# Nanobody variants against an EthD family reductase

A phenylalanine on a helix of the target, an EthD family reductase from Actinomycetota, lay at the centre of this site, with several side chains of the starting nanobody gathered around it. All structures and binding effects described here were computed, and none was measured.

Target sequence: MAKTLLVAFSSATSEAQIPEFTAWYEGTHIPEVRAAIPSISNVTRYQESDPRSGEKINRFVTIYEIDEADVATAAGQLFSGAAGFTQTDSMDRENVPSVLHWVGNTGYVL

Starting nanobody: EVQLVESGGGVVQPGGSLRLSCAASGFTFSDNDMSWVRQAPGKGPEWVSSIYSDGNFIMYADSVKGRFTISRDNSKNTLYLQMNSLRPEDTALYYCAKDYESMDGLGRSSQGTLVTVSS

Here is the predicted structure of the unmutated complex.
């Protein structure tokens, strides 16, 4: 069970750029994030969908499972590495920019 | 459009102080964590400090702990960096970043603010 999650919301600059954005995110960005936060044990990606139409939306969620209970430690590692991350023109930074949520485990297990 | 405008840089002798400001617009400043990043000539970007949106959590790079203080005023959409006991190795272009994915300075609409520490 992960002690911390980093939940990252992001969008491609346009729908046409989703393939380039996805290739960069999965092939370059996630590896750089994993190198910055060595305690990441698993990464999963999701695309938002409209439940009425089934249409996929230009918004993605990446969940990093982190075996570190101290959010401040993990966040400091990310920020220290992020200054050197490879960037892309295919990620939207202005219209619907990225959002990060740092989520701790409450201890509930079903 | 996200805009970040840095100011307060200048030339100062070792041991001196400067206070940098970052004026933000085009997004809800009070909902966003903010960072200071610096880039010395011929070097890659170096993370300096970060502050949570509510101001309750602050982190510093080891190289600046005890000398630099990050702060924010959410009512003025402004981020600050108080720099004391400045050293020649603090000479760099300083800029603020809205999220971790923009900390390398690429795609910024502003030039940052230059700090030069020299005798």

Numbering is sequential along each chain and follows no antibody scheme. All mutations were in the nanobody, and each round began from the parent, the best design up to that point.

## The CDR3 loop and its neighbours

Round 1 made D104G, removing an aspartate that rested against target Gln87. The variant's predicted binding outperformed the parent's, and the mutation was kept. Glycine only grazed target Ala82, Ala83, Phe85 and Gln87, so the gain probably came from shedding an awkward side chain or freeing the backbone.

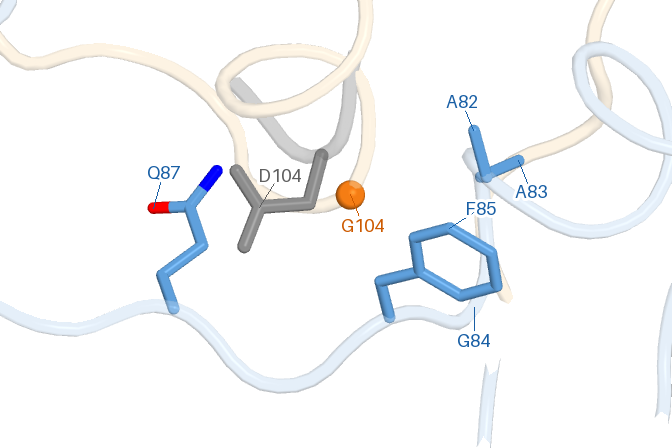
D104G beside target Ala82, Ala83, Phe85 and Gln87, with the old side chain gray, the new one orange and target residues blue. The close-ups each come from a single predicted structure, whose polar contacts are dashed; the text goes by what most predictions agree on, which may be fewer bonds.

Round 2 combined Y100K and E101I. On the target, the tyrosine hydrogen-bonded to His29 and lay against Leu78, Phe79, Ala82, Phe85 and Leu100. The glutamate touched Met91 and hydrogen-bonded to Ser98, with a backbone bond to Gln87. Modelled binding trailed the parent's by far, and no reliable pose emerged. A charge in that largely nonpolar pocket may have been costly, though neither mutation was isolated.

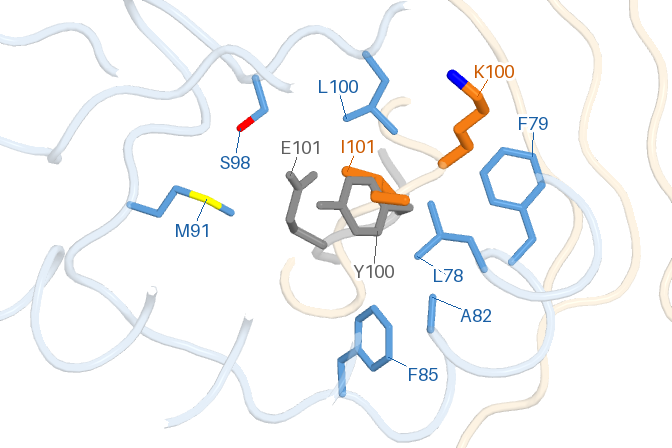
Y100K and E101I near target Leu78, Phe79, Met91 and Ser98.

Round 3 paired E101W, at the same glutamate, with M103L, at a methionine touching target Phe79 and Ala82. Judged against the parent, the expected hold was looser. Tryptophan reached target Trp24, His29, Phe85 and Met91 but lost the Ser98 bond, while leucine added Ala83. The pose moved and nanobody Tyr100 left target Leu78, suggesting crowding.

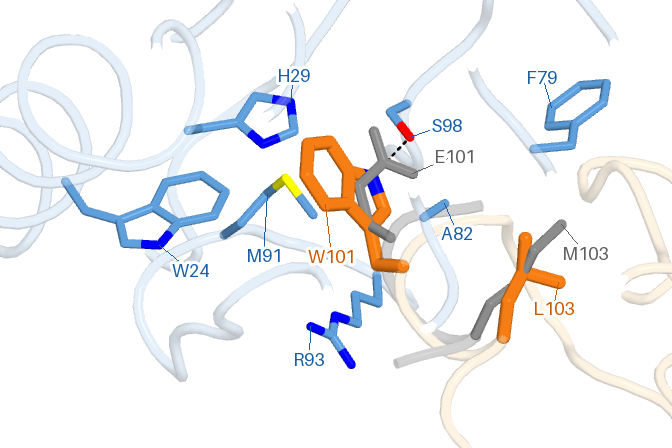
E101W and M103L near target Trp24, His29, Phe79 and Met91.

Round 4 tried G105Q, at a glycine that brushed target Gln87. In the prediction, the variant underperformed the parent. Glutamine settled against Gln87, while nanobody Trp47 gained target Gly76 and nanobody Phe57 lost target Ala72. These exchanges did not clearly explain the decline.

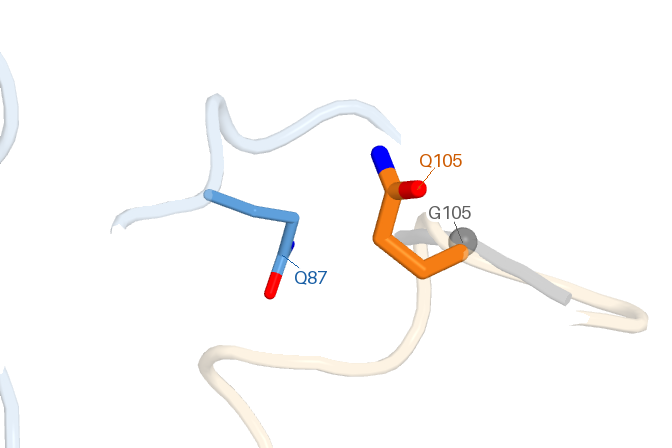
G105Q beside target Gln87.

Round 5 joined M59E, at a methionine lying on target Phe79, with E101D, which shortened the side chain reaching target Met91 and Ser98. Computed binding fell far behind the parent's, with no dependable pose. A carboxylate beside the phenyl ring, the shorter reach, or both could have been responsible.

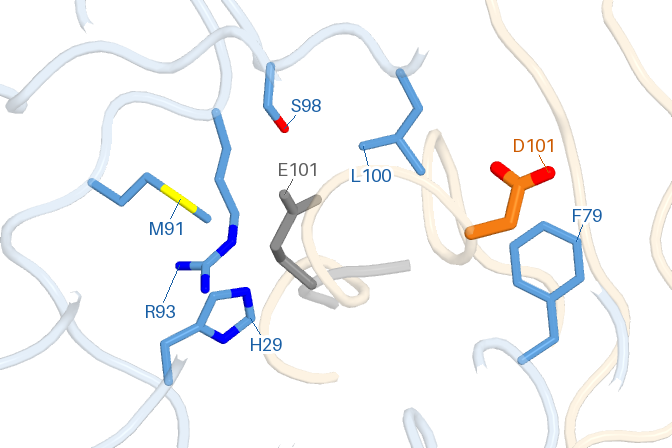
E101D laid onto the parent's pose, near target Met91, Arg93 and Ser98.

Round 6 replaced two tyrosines through Y52L and Y100P. The first skimmed target Trp102, and the second filled the pocket by target His29. The predicted hold was neither firmer nor looser, and the parent stayed. Leucine met target Phe79, while proline kept only target Leu78 and Leu100. New contacts may have compensated: nanobody Val2 engaged target Glu94 and Pro97, and nanobody Lys98 bonded to the target's Ser98 backbone.

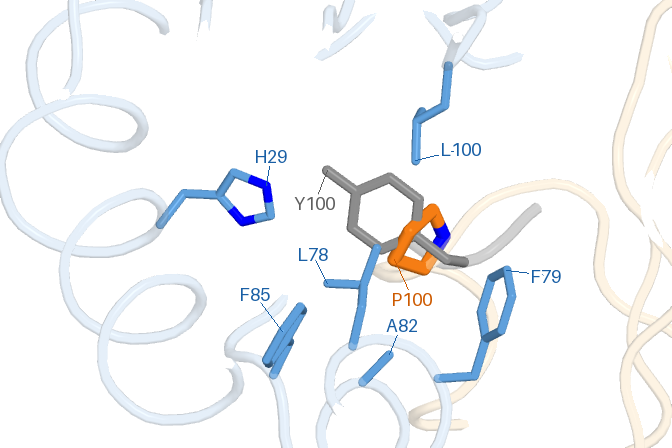
Y100P among target His29, Leu78, Phe79, Phe85 and Leu100.

Round 7 introduced S50R and G105L, where serine touched target Phe79 and glycine lay just within reach of target Gln87. The variant's modelled binding greatly underperformed the parent's, and its placement was uncertain. Arginine may have been too large beside Phe79, but the leucine's share was unknown.

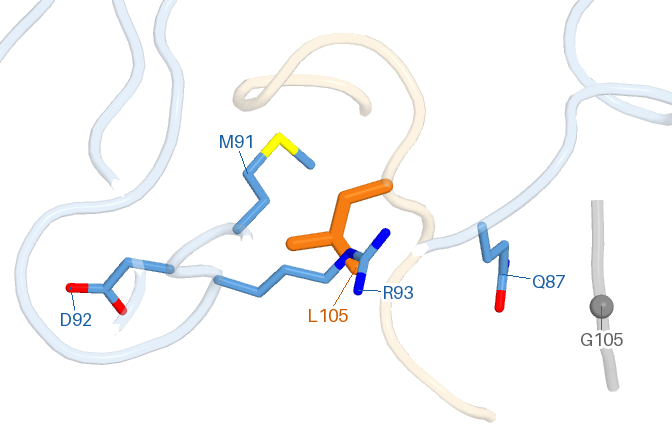
G105L laid onto the parent's pose, near target Gln87, Met91 and Arg93.

Round 8 tested M103L alone, at the methionine against target Phe79 and Ala82. Predicted binding trailed that of the parent. Leucine touched target Ala82 and Ala83 but lost Phe79. The flexible, unbranched methionine probably reached the ring more easily, although leucine had managed it in the shifted pose of round 3.

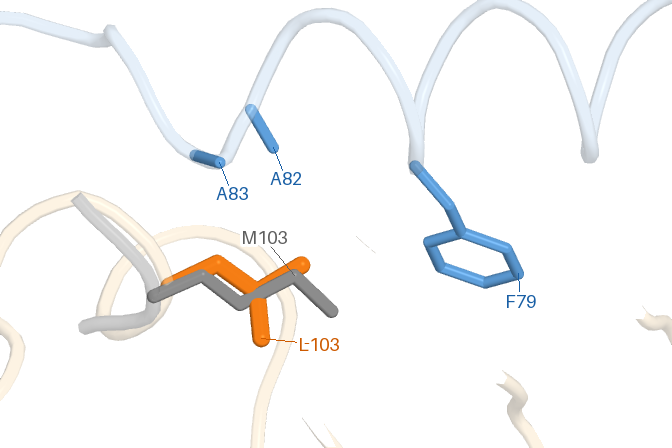
M103L beside target Phe79, Ala82 and Ala83.

## The target loop from Gln87 to Ser98

Round 9 made K98Y, replacing a lysine hydrogen-bonded to the backbone of target Arg93. The computed hold was about as firm as that of the parent, which was retained. Tyrosine leaned on target Arg93 and Pro97, nanobody Val2 engaged target Glu94 and Pro97, and nanobody Asn32 bonded to the target's Ser98 backbone. These gains apparently balanced the loss of the lysine.

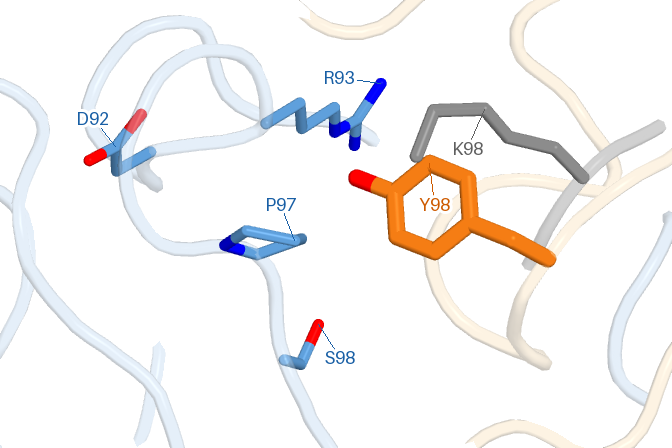
K98Y near target Arg93, Pro97 and Ser98.

Round 10 tried G104R, at the glycine in glancing contact with target Ala82, Ala83, Phe85 and Gln87. The variant was predicted to underperform the parent by a wide margin and could not be placed with confidence. Together with round 1, this suggested little room for a side chain.

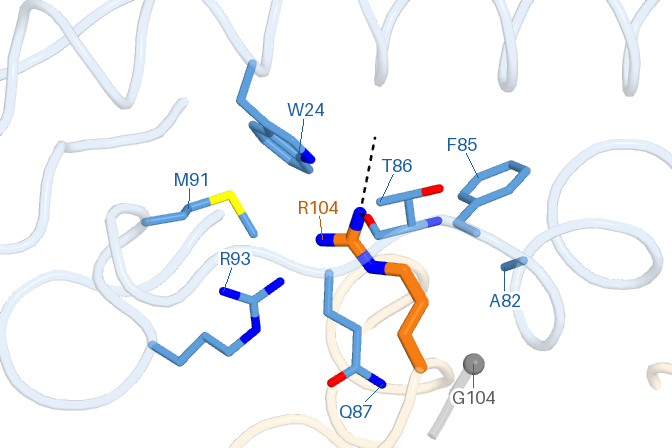
G104R near target Trp24, Ala82, Phe85 and Gln87.

Round 11 made S102V, at a serine that scarcely reached target Gln87 and Arg93. Expected binding lagged behind the parent's. Valine pressed on Arg93, the pose shifted, and nanobody Trp47 picked up target Gly76. The branched side chain may have nudged the loop into a poorer fit.

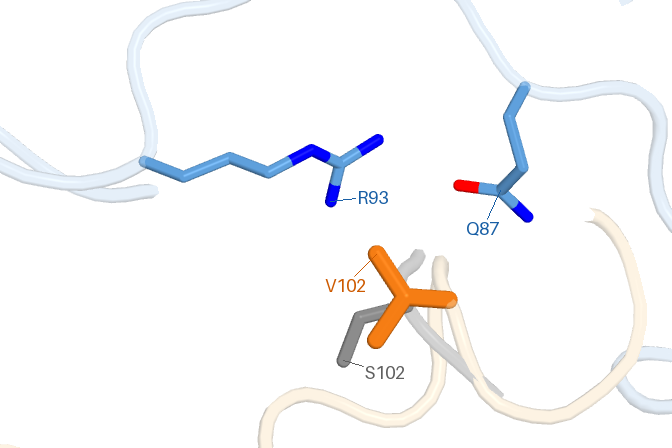
S102V beside target Gln87 and Arg93.

## The Phe79 helix and its surroundings

Round 12 combined M59W and G105Q, at the methionine on target Phe79 and the glycine near target Gln87. Judged against the parent, the predicted hold was far firmer, and both mutations were carried forward. Tryptophan lay along target Ala72, Ala75, Gly76 and Phe79 and hydrogen-bonded to the Ala72 backbone, while glutamine rested on Gln87. Nanobody Val2 gained target Glu94 and Pro97, and nanobody Lys98 bonded to the target's Ser98 backbone. Nanobody Tyr100 lost target Phe79, and nanobody Glu101 lost its backbone bond to target Gln87.

Because G105Q alone had been unfavourable, tryptophan was the likely source of the gain. Alanines and glycine leave a helix face flat and its backbone accessible, which suits a broad ring bearing a hydrogen-bond donor.

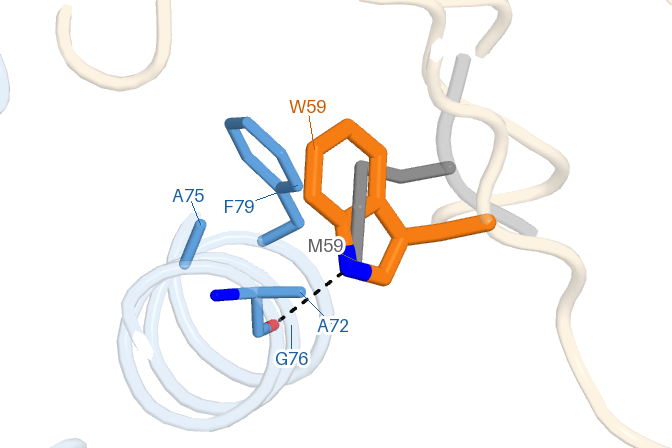
M59W beside target Ala72, Ala75, Gly76 and Phe79.

Round 13 paired G104M with R108K. The glycine lightly touched target Ala82, Ala83 and Gln87, and the arginine formed a salt bridge with target Glu94. Modelled binding fell far short of the new parent's, without a trustworthy pose. Bulk at nanobody position 104 was again a plausible cause, though an altered salt bridge could have contributed.

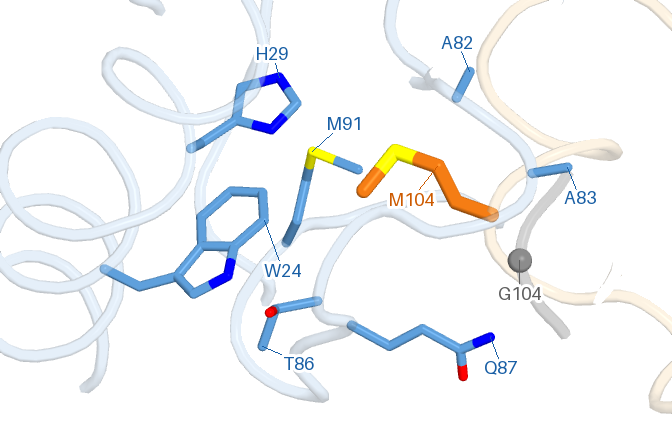
G104M near target Trp24, Ala82, Ala83 and Gln87.

Round 14 tried E101F, at the glutamate contacting target Met91 and Ser98. The variant's computed binding underperformed the parent's. Phenylalanine touched target His29, Met91, Ser98 and Leu100 but gave up the Ser98 hydrogen bond. Nanobody Gln105 gained a bond to target Arg93, whereas nanobody Val2 lost its bond to target Glu94 and nanobody Asp99 left target Leu100. Extra packing seemingly could not replace the glutamate's polar contact.

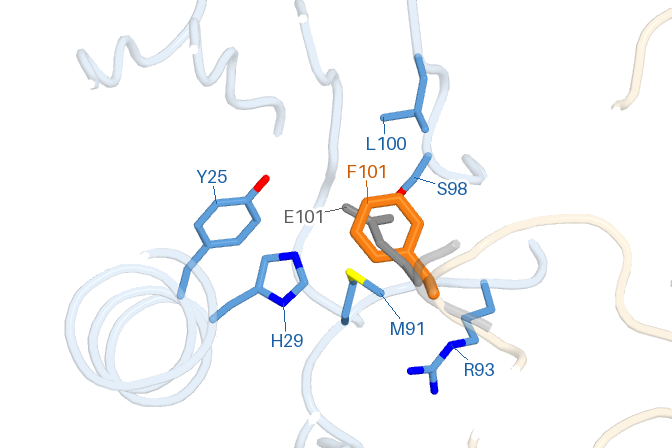
E101F among target His29, Met91, Ser98 and Leu100.

Round 15 made S50V, at the serine against target Phe79. Predicted binding trailed the parent's by far, and the pose was unresolved. Even a modest branched group may have crowded the space that received the phenyl ring.

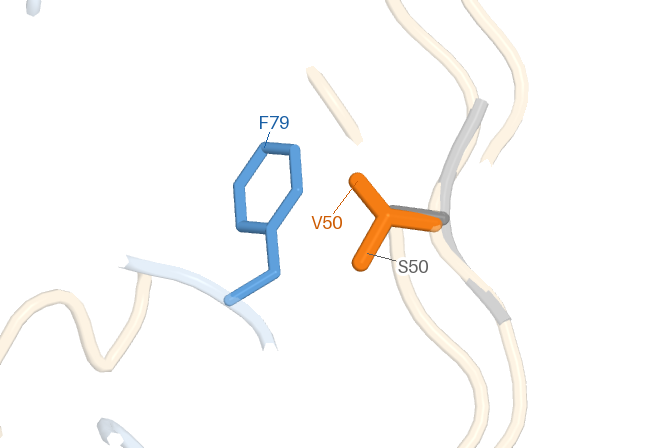
S50V laid onto the parent's pose, beside target Phe79.

Round 16 tried W59Y, exchanging the ring that spanned the target helix from Ala72 to Phe79. The expected hold was far looser than the parent's, and no convincing pose was found. Tyrosine presumably could not reproduce both the indole's breadth and the geometry of its hydrogen bond.

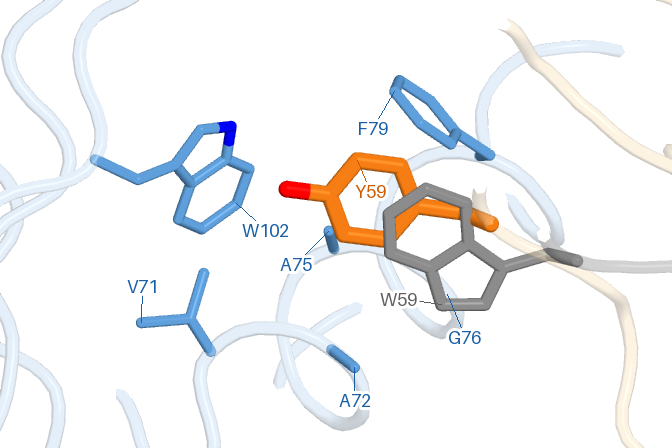
W59Y near target Ala72, Ala75, Gly76 and Phe79.

Round 17 made Y52W, at a tyrosine that only skirted target Val71 and Trp102. The variant's predicted binding outperformed the parent's, and the mutation was kept. Tryptophan packed against target Val71, Ala75 and Trp102, probably closing a nonpolar gap between helix and strand.

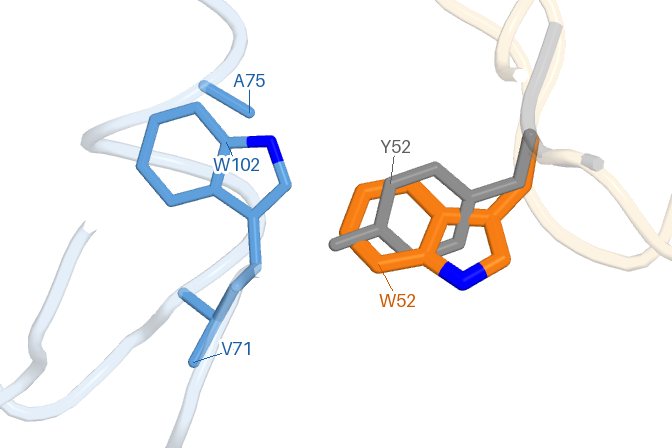
Y52W beside target Val71, Ala75 and Trp102.

## The whole interface

The best design carried D104G, M59W, G105Q and Y52W. Its predicted binding far surpassed that of the start, and its interface was modelled with confidence.

Final nanobody: EVQLVESGGGVVQPGGSLRLSCAASGFTFSDNDMSWVRQAPGKGPEWVSSIWSDGNFIWYADSVKGRFTISRDNSKNTLYLQMNSLRPEDTALYYCAKDYESMGQLGRSSQGTLVTVSS

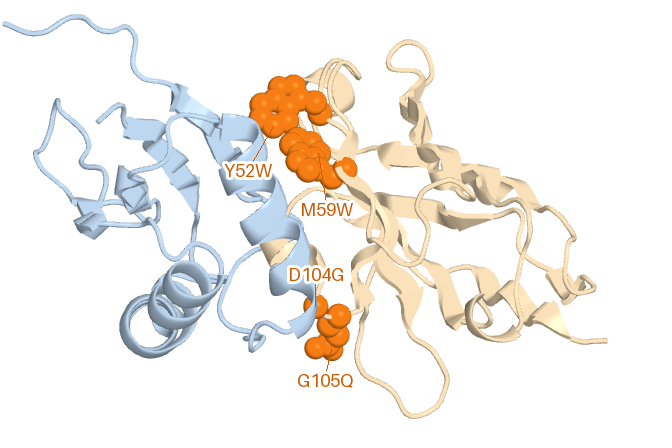
The final complex, with the target pale blue, the nanobody pale orange and side chains differing from the start as orange spheres.

The predictions favoured broad aromatic side chains along the target helix: tryptophan at nanobody position 59, where tyrosine was no substitute, and another at 52. Around target Phe79, they preferred a small serine at nanobody position 50 and a flexible methionine at 103.

In the nanobody's CDR3, they favoured glycine at 104 and glutamate at 101, bonded to target Ser98. Nanobody Tyr100 filled the pocket by target His29, although proline was tolerated alongside Y52L. Nanobody Gln105 was carried along without evidence of a benefit of its own. The nanobody changes to avoid, by these predictions, were added bulk at 50 or 104, branching at 102 or 103, and hydrophobic replacements at 101. Charges at 59 and 100 were also suspect, but were tried only with a second mutation.